# Nanobody variants against UPF0235 protein Ga0061068_102145

The target was UPF0235 protein Ga0061068_102145.

Target sequence: MNEASPIRLEPEAVVVRLHVQPGAKRSQWAGRHGEAMKLRVAAPAVDGKANEALVRFLAEFCGVPRAAIAIVQGETGRAKRVRIATSDPQAVAARLETLL

Starting nanobody, numbered sequentially rather than by an antibody scheme: EVQLVESGGGLVQPGGSLRLSCAASGFKGKLGAMSWVRQAPGKGLEWVATILSSGSSTYYVDSVKGRFTISRDNAKKSLYLQMNSLRAEDTAVYYCARLIVDLNSFGPGGKKFHRGQGTLVTVSS

Predicted starting complex, target first:
Amino acid sequence: MNEASPIRLEPEAVVVRLHVQPGAKRSQWAGRHGEAMKLRVAAPAVDGKANEALVRFLAEFCGVPRAAIAIVQGETGRAKRVRIATSDPQAVAARLETLL
Amino acid sequence: EVQLVESGGGLVQPGGSLRLSCAASGFKGKLGAMSWVRQAPGKGLEWVATILSSGSSTYYVDSVKGRFTISRDNAKKSLYLQMNSLRAEDTAVYYCARLIVDLNSFGPGGKKFHRGQGTLVTVSS
């Protein structure tokens, strides 16, 4: 029986499931939320601003340009699937897994 | 204190199969993502396959896709590589590897890792 994991490897990317909590004083990881990684973002609960804060935070955390990050599901909701394009998906996934 | 011990290497004809094993000990926490890396004679290290801690996601270098399968048993702290349809180019020392990630650096750290002494795979007619 497979354990649920918020992180999936692809040949040139890592895909993560996130639960995004807007309205925080600062952006930070906050453990798990079910089968997702929980991320608090320092942005109001307006989807465009929260999405911008999310992309900025992930880009910095993963060491990739902002253009490498795409919200592929859940643009308007708190539950999101995000694709992080990278030439080194093993390293990005390993870094993200340290949060779990 | 961390130990990774590889086994299962040997001499095999092209088209043959081998199963590599790795036993991990001395870890105080989760093993995390685990990999197989290999070093062919006169070459640098090549990352062959990676499996995440749950076993739910894997990565393979293009040259082994469809032929090699990485798996793990978290209860036994063991990592495996099933190698099928072996070719002469697969000849290498194979290492079980655990990436070390520096959370205080921007982006992924350099590829620092724990590894064992390796197990030699020779594919020759």

Nothing was tested at the bench, so all structures and effects on binding are computed predictions.

## CDR2 and CDR3 contacts

The first trial swapped binder Thr50 to Ile in CDR2 and Ser105 to Gly in CDR3. Thr50 had rested against target Gln90, and Ser105's backbone had hydrogen-bonded to target Arg95. The pair was predicted to impair binding. No reliable pose emerged, and neither swap could be blamed alone.

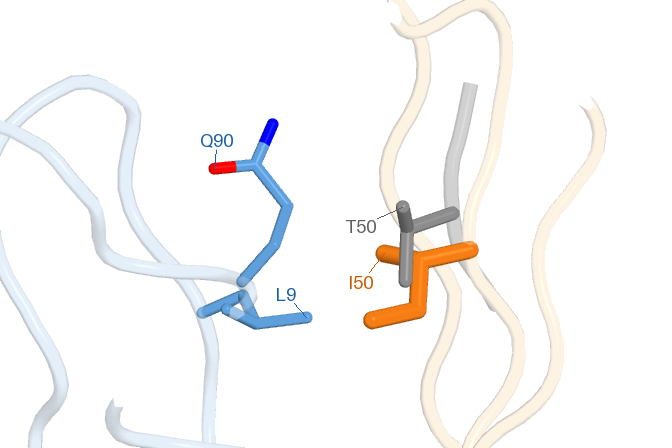
Thr50 to Ile near target Leu9 and Gln90, with the old side chain gray, the new one orange and target residues blue. In every panel, a dashed line is a polar contact in that particular model; only those that persist from model to model count as bonds in the text.

Next came Leu52 to Lys in CDR2, where leucine had nestled against target Ile7, Leu9 and Glu97. This was a poorer predicted binder. It could not be placed confidently, probably because a charge suited the hydrophobic strand residues badly.

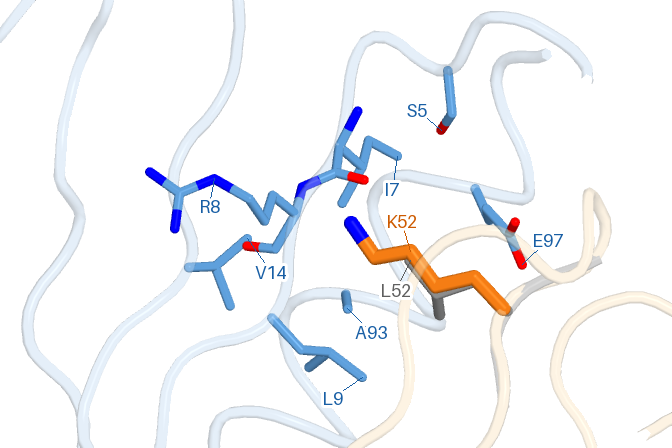
Leu52 to Lys, overlaid on the earlier pose, near target Ile7, Leu9 and Glu97.

In CDR3, Phe106 to Pro replaced a ring that only grazed target Glu60. The swap was predicted to improve binding and was carried forward. Proline merely brushed target Glu60 and Arg95, but binder Leu99 gained packing against target Gln90, and binder Leu103 against target Phe61 and Arg95. Its restricted backbone may have positioned the loop better.

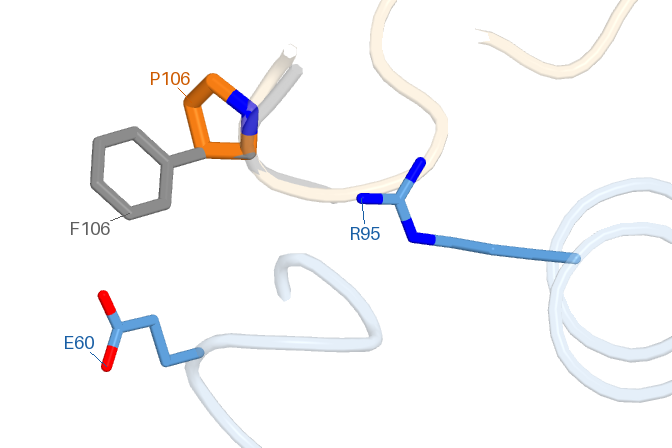
Phe106 to Pro beside target Glu60 and Arg95.

Tyr59 to His changed a CDR2 residue lying against target Leu9, Pro11 and Gln90. Predicted binding was about unchanged, so tyrosine stayed. The smaller ring lost Gln90, perhaps offset by new backbone hydrogen bonds from binder Gly107 to target Glu60 and Phe61.

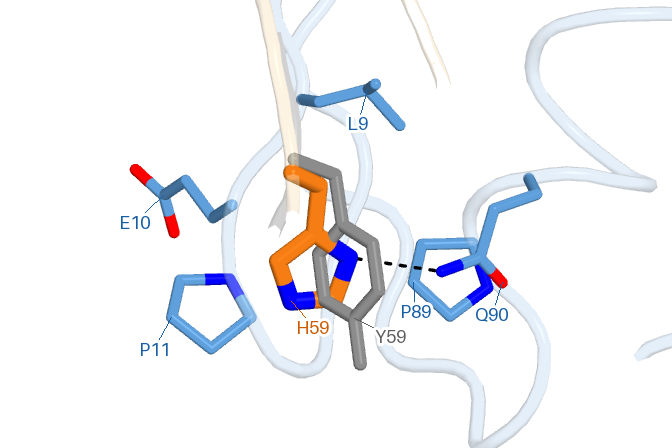
Tyr59 to His near target Leu9, Pro11 and Gln90.

Ser53 to His and Ser56 to Met came together in CDR2. Ser53 had hydrogen-bonded to target Glu97 through both backbone and side chain, while Ser56 skimmed target Asn2 and Ser5. The pair was computed to be neutral and was not kept. His53 retained only the backbone bond, and Met56 hardly reached Asn2. New packing of binder Leu52 against target Ala93 may have compensated.

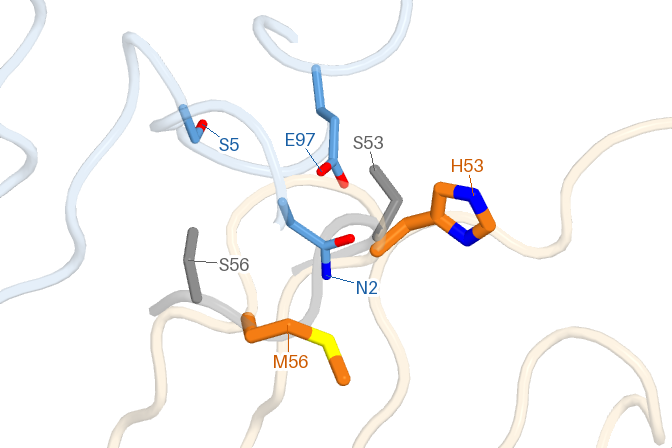
Ser53 to His and Ser56 to Met with target Asn2, Ser5 and Glu97.

## Along the target's C-terminal helix

The next trial combined Ala33 to Trp in CDR1 with Leu103 to Glu in CDR3. Ala33 had touched target Ala94 and bonded through its backbone to target Glu97; Leu103 had leaned on target Phe61 and Arg95. The swaps were expected to reduce affinity sharply. No dependable pose remained. Crowding by tryptophan or a charge beside Phe61 could each have been responsible.

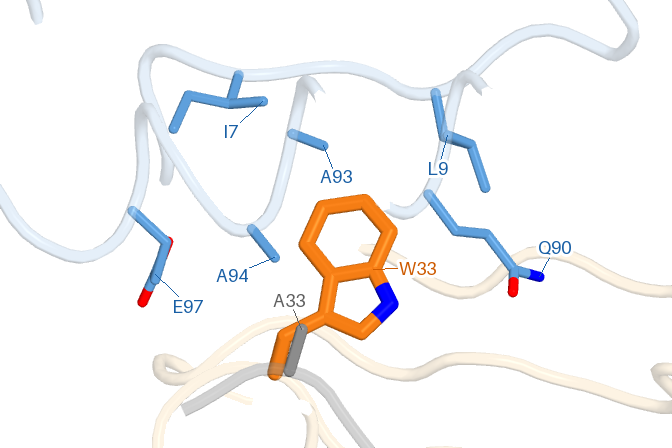
Ala33 to Trp near target Ala93, Ala94 and Glu97.

Lys30 to Tyr in CDR1 accompanied Pro108 to Met in CDR3. The lysine had hydrogen-bonded to the backbone of target Leu100, and the proline had contacted target Cys62 and Ala91. Together they were computed to be unfavorable. Tyr30 only grazed target Glu97 and Leu100, while Met108 lay against target Ala91 and Arg95. The lost lysine bond was a plausible cause, though it was not isolated.

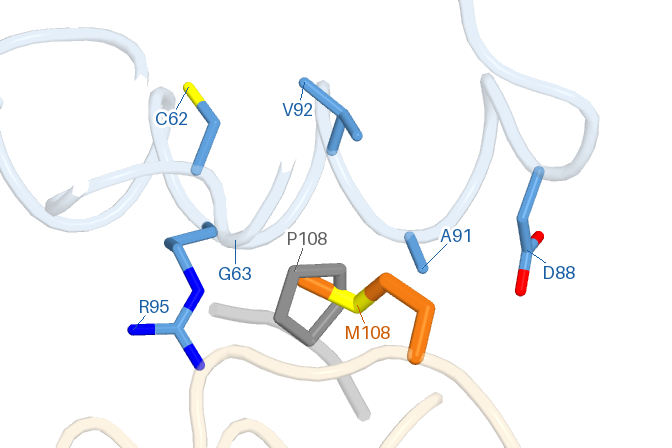
Pro108 to Met near target Cys62, Ala91 and Arg95.

Ser105 to Trp and Pro108 to Tyr put aromatic rings into CDR3, where the serine's backbone had bonded to target Arg95 and the proline had met target Cys62 and Ala91. This was predicted to diminish binding. Trp105 packed against Arg95 without that bond, Tyr108 found no lasting partner, and binder Leu103 lost its packing on target Phe61 and Arg95. The added bulk may have displaced the loop.

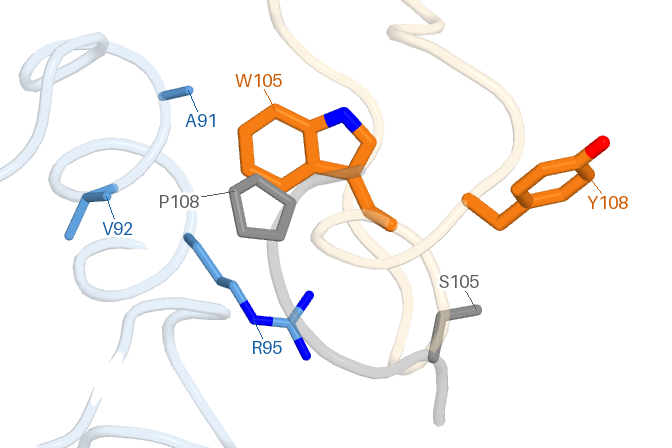
Ser105 to Trp and Pro108 to Tyr near target Ala91, Val92 and Arg95, with the old binder overlaid on the new pose.

## The strand edge and the CDR3 loop

Ser57 to Gln lengthened a CDR2 side chain that had hydrogen-bonded to the backbone of target Leu9. The variant was a poorer predicted binder than the best design so far. Glutamine only brushed target Ser5 and Ile7, although binder Gly107 gained a backbone bond to target Glu60. It was probably too long to fit beside the strand.

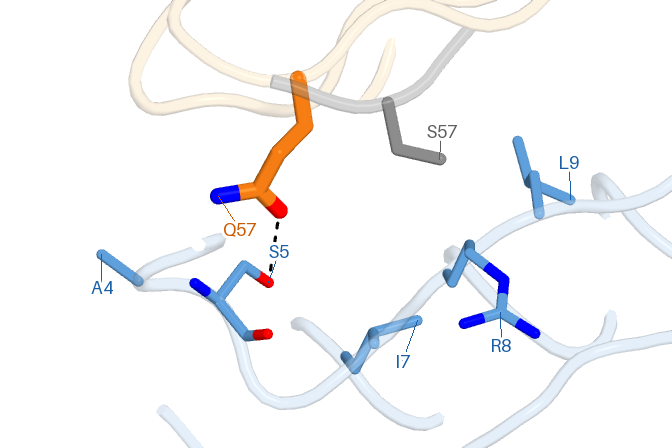
Ser57 to Gln near target Ser5, Ile7 and Leu9.

Binder Pro108 to Leu was tried alone, at the contact with target Cys62 and Ala91. Expected affinity hardly moved, and proline stayed. Leucine kept only Ala91, while binder Leu103 gained a backbone bond to target Arg95, possibly an even trade.

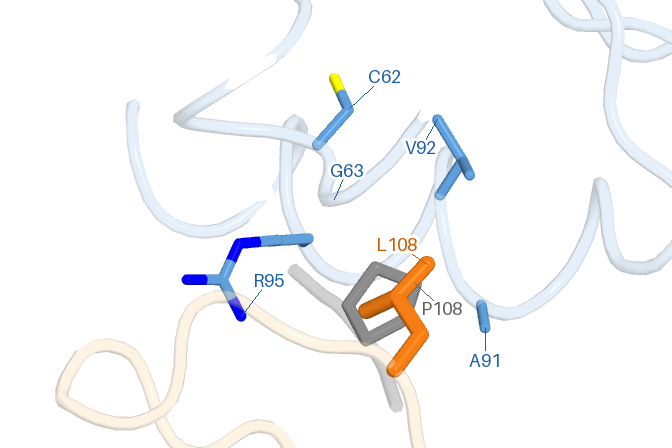
Pro108 to Leu beside target Cys62, Ala91 and Arg95.

Binder Leu52 to Asp replaced the side chain covering target Ile7, Leu9 and Glu97. It was predicted to impair binding severely. No trustworthy pose was found. Like lysine, aspartate probably sacrificed hydrophobic packing, and it may also have repelled Glu97.

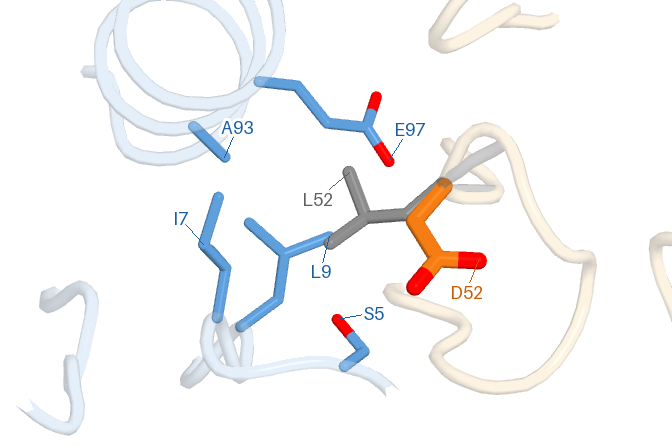
Leu52 to Asp, overlaid on the earlier pose, near target Ile7, Leu9 and Glu97.

Binder Ser57 to Ile exchanged the hydroxyl bonded to target Leu9's backbone for a branched hydrocarbon. This was computed to be strongly unfavorable. The pose became uncertain, but together with the glutamine result it suggested little room for larger residues there.

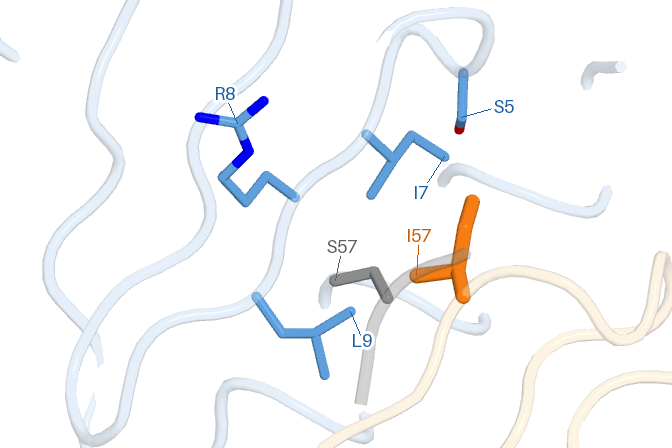
Ser57 to Ile near target Ile7, Arg8 and Leu9.

Gly107 to Val added a side chain in CDR3, where glycine's backbone had bonded to target Arg95. Predicted binding stayed level, so glycine remained. Valine packed against target Cys62, Ala91 and Arg95, and binder Leu103 picked up a backbone bond to Arg95. These gains may simply have balanced the loss of glycine's bond.

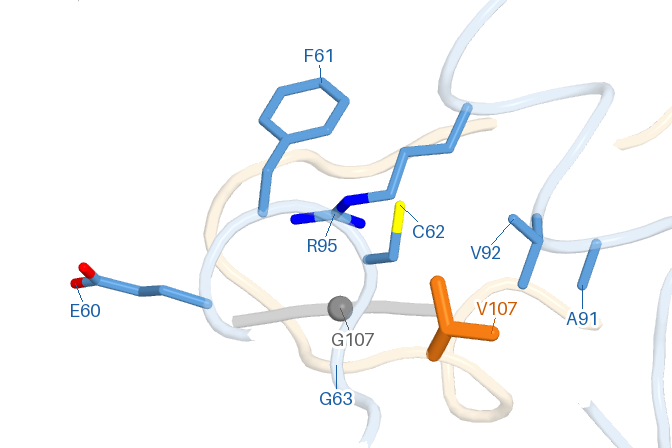
Gly107 to Val among target Cys62, Ala91 and Arg95.

Binder Pro108 to Gly removed the ring touching target Cys62 and Ala91. Affinity was expected to stay about the same, and the swap was not adopted. Glycine made no persistent contact, suggesting that proline's packing contributed little.

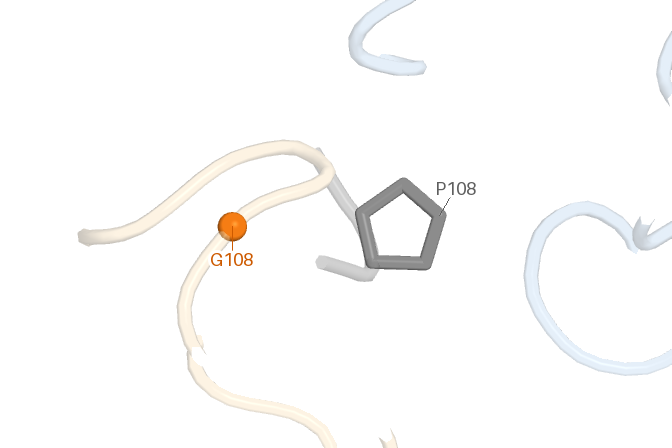
Pro108 to Gly, with the old binder overlaid on the new pose and no target residue near enough to draw.

## The helix face and the target's N-terminus

In CDR1, Ala33 to Leu enlarged the residue that sat on target Ala94 and bonded through its backbone to target Glu97. The swap was predicted to boost binding and joined Pro106 in the best design so far. Leucine kept both contacts and reached target Ala93, while binder Leu103 gained a backbone bond to target Arg95. Leu33 likely filled spare room over the two small alanines.

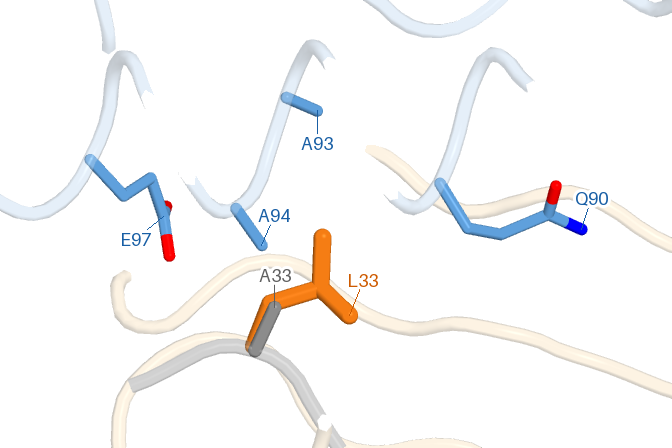
Ala33 to Leu against target Ala93, Ala94 and Glu97.

Binder Pro108 to Leu was then repeated on this background, where proline packed only against target Ala91. This time it was expected to reduce affinity. Leucine touched target Ala91 and Val92, so the contacts did not explain the decline.

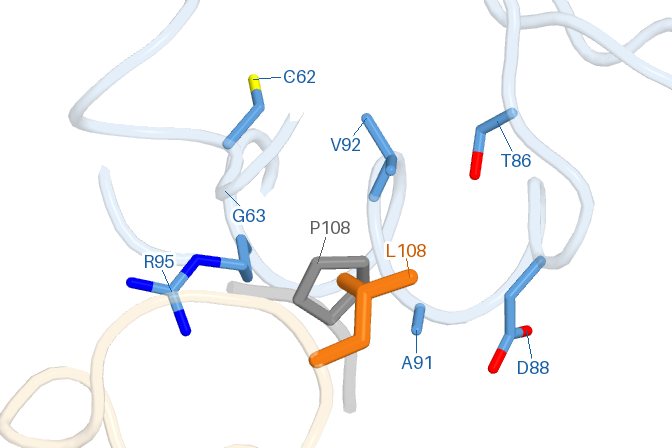
Pro108 to Leu near target Ala91 and Val92.

Leu99 to His and Leu103 to Pro were paired in CDR3. Leu99 had rested on target Gln90 and Ala94; Leu103 had touched target Phe61 and made a backbone bond to target Arg95. The result was a poorer predicted binder. His99 kept both partners and added target Ala91, but Pro103 lost steady contact, and binder Ser57 lost its bond to target Leu9. Proline may have distorted the loop, though histidine's polarity could also have mattered.

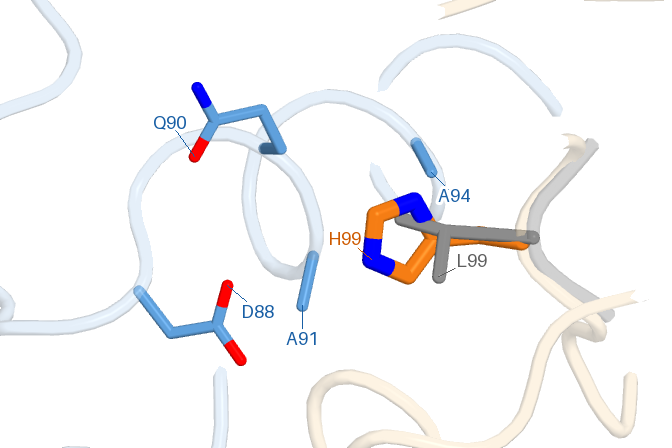
Leu99 to His near target Gln90, Ala91 and Ala94.

Ser54 to Asp and Ser56 to Arg changed two CDR2 residues that lightly touched target Ser5, with Ser54 also grazing target Glu97. The pair was expected to enhance affinity and was kept. Asp54 packed against Ser5 and hydrogen-bonded to its backbone, while Arg56 only skimmed target Ala4. Binder Lys30 and Leu33 gained packing on target Leu100 and Glu97, respectively, and binder Thr50 traded packing for a hydrogen bond with target Gln90. Binder Ser57 lost its bond to target Leu9, and binder Tyr59 left target Pro11. Aspartate's new bond may have helped, but neither swap was tried alone.

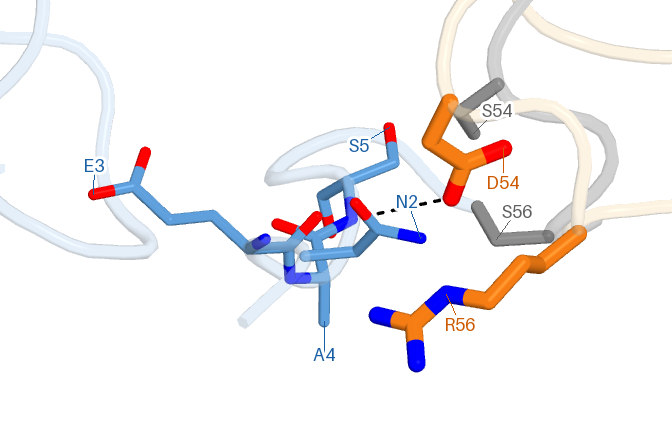
Ser54 to Asp and Ser56 to Arg near target Ala4 and Ser5.

## What the target wants from a binder

The best design overall carried Ala33 to Leu, Ser54 to Asp, Ser56 to Arg and Phe106 to Pro. It was a far better predicted binder than the start, with an interface modelled at moderate confidence.

Final sequence: EVQLVESGGGLVQPGGSLRLSCAASGFKGKLGLMSWVRQAPGKGLEWVATILSDGRSTYYVDSVKGRFTISRDNAKKSLYLQMNSLRAEDTAVYYCARLIVDLNSPGPGGKKFHRGQGTLVTVSS

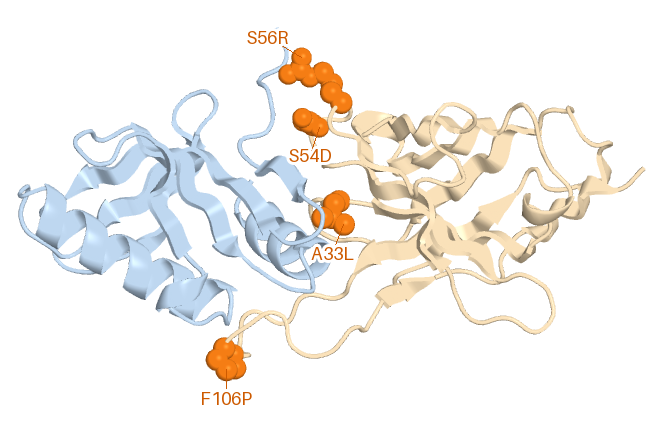
The final complex, with the target pale blue, the binder pale orange and side chains that differ from the start as orange spheres.

The predictions favored medium-sized hydrophobic side chains at the center: binder Leu33 over target Ala93 and Ala94, and binder Leu52 against target Ile7 and Leu9. Binder Leu99, Val101 and Leu103 extended that packing along the helix. In CDR3 they favored proline at 106, in a loop offering backbone hydrogen bonds to target Arg95.

Around this center, the favored design placed polar partners: binder Lys30 at target Leu100, Ser53 at target Glu97, Lys111 at target Asp88, and Asp54, introduced with Arg56, at target Ser5. Serine was preferred at binder position 57, perhaps for its small size, since its hydrogen bond was absent from the best design.

The predictions argued against charge at binder position 52 and larger residues at 57, and showed no gain from bulk at 108. Binder Trp33, and Glu or Pro at 103, also deserved caution, although each appeared only alongside another swap.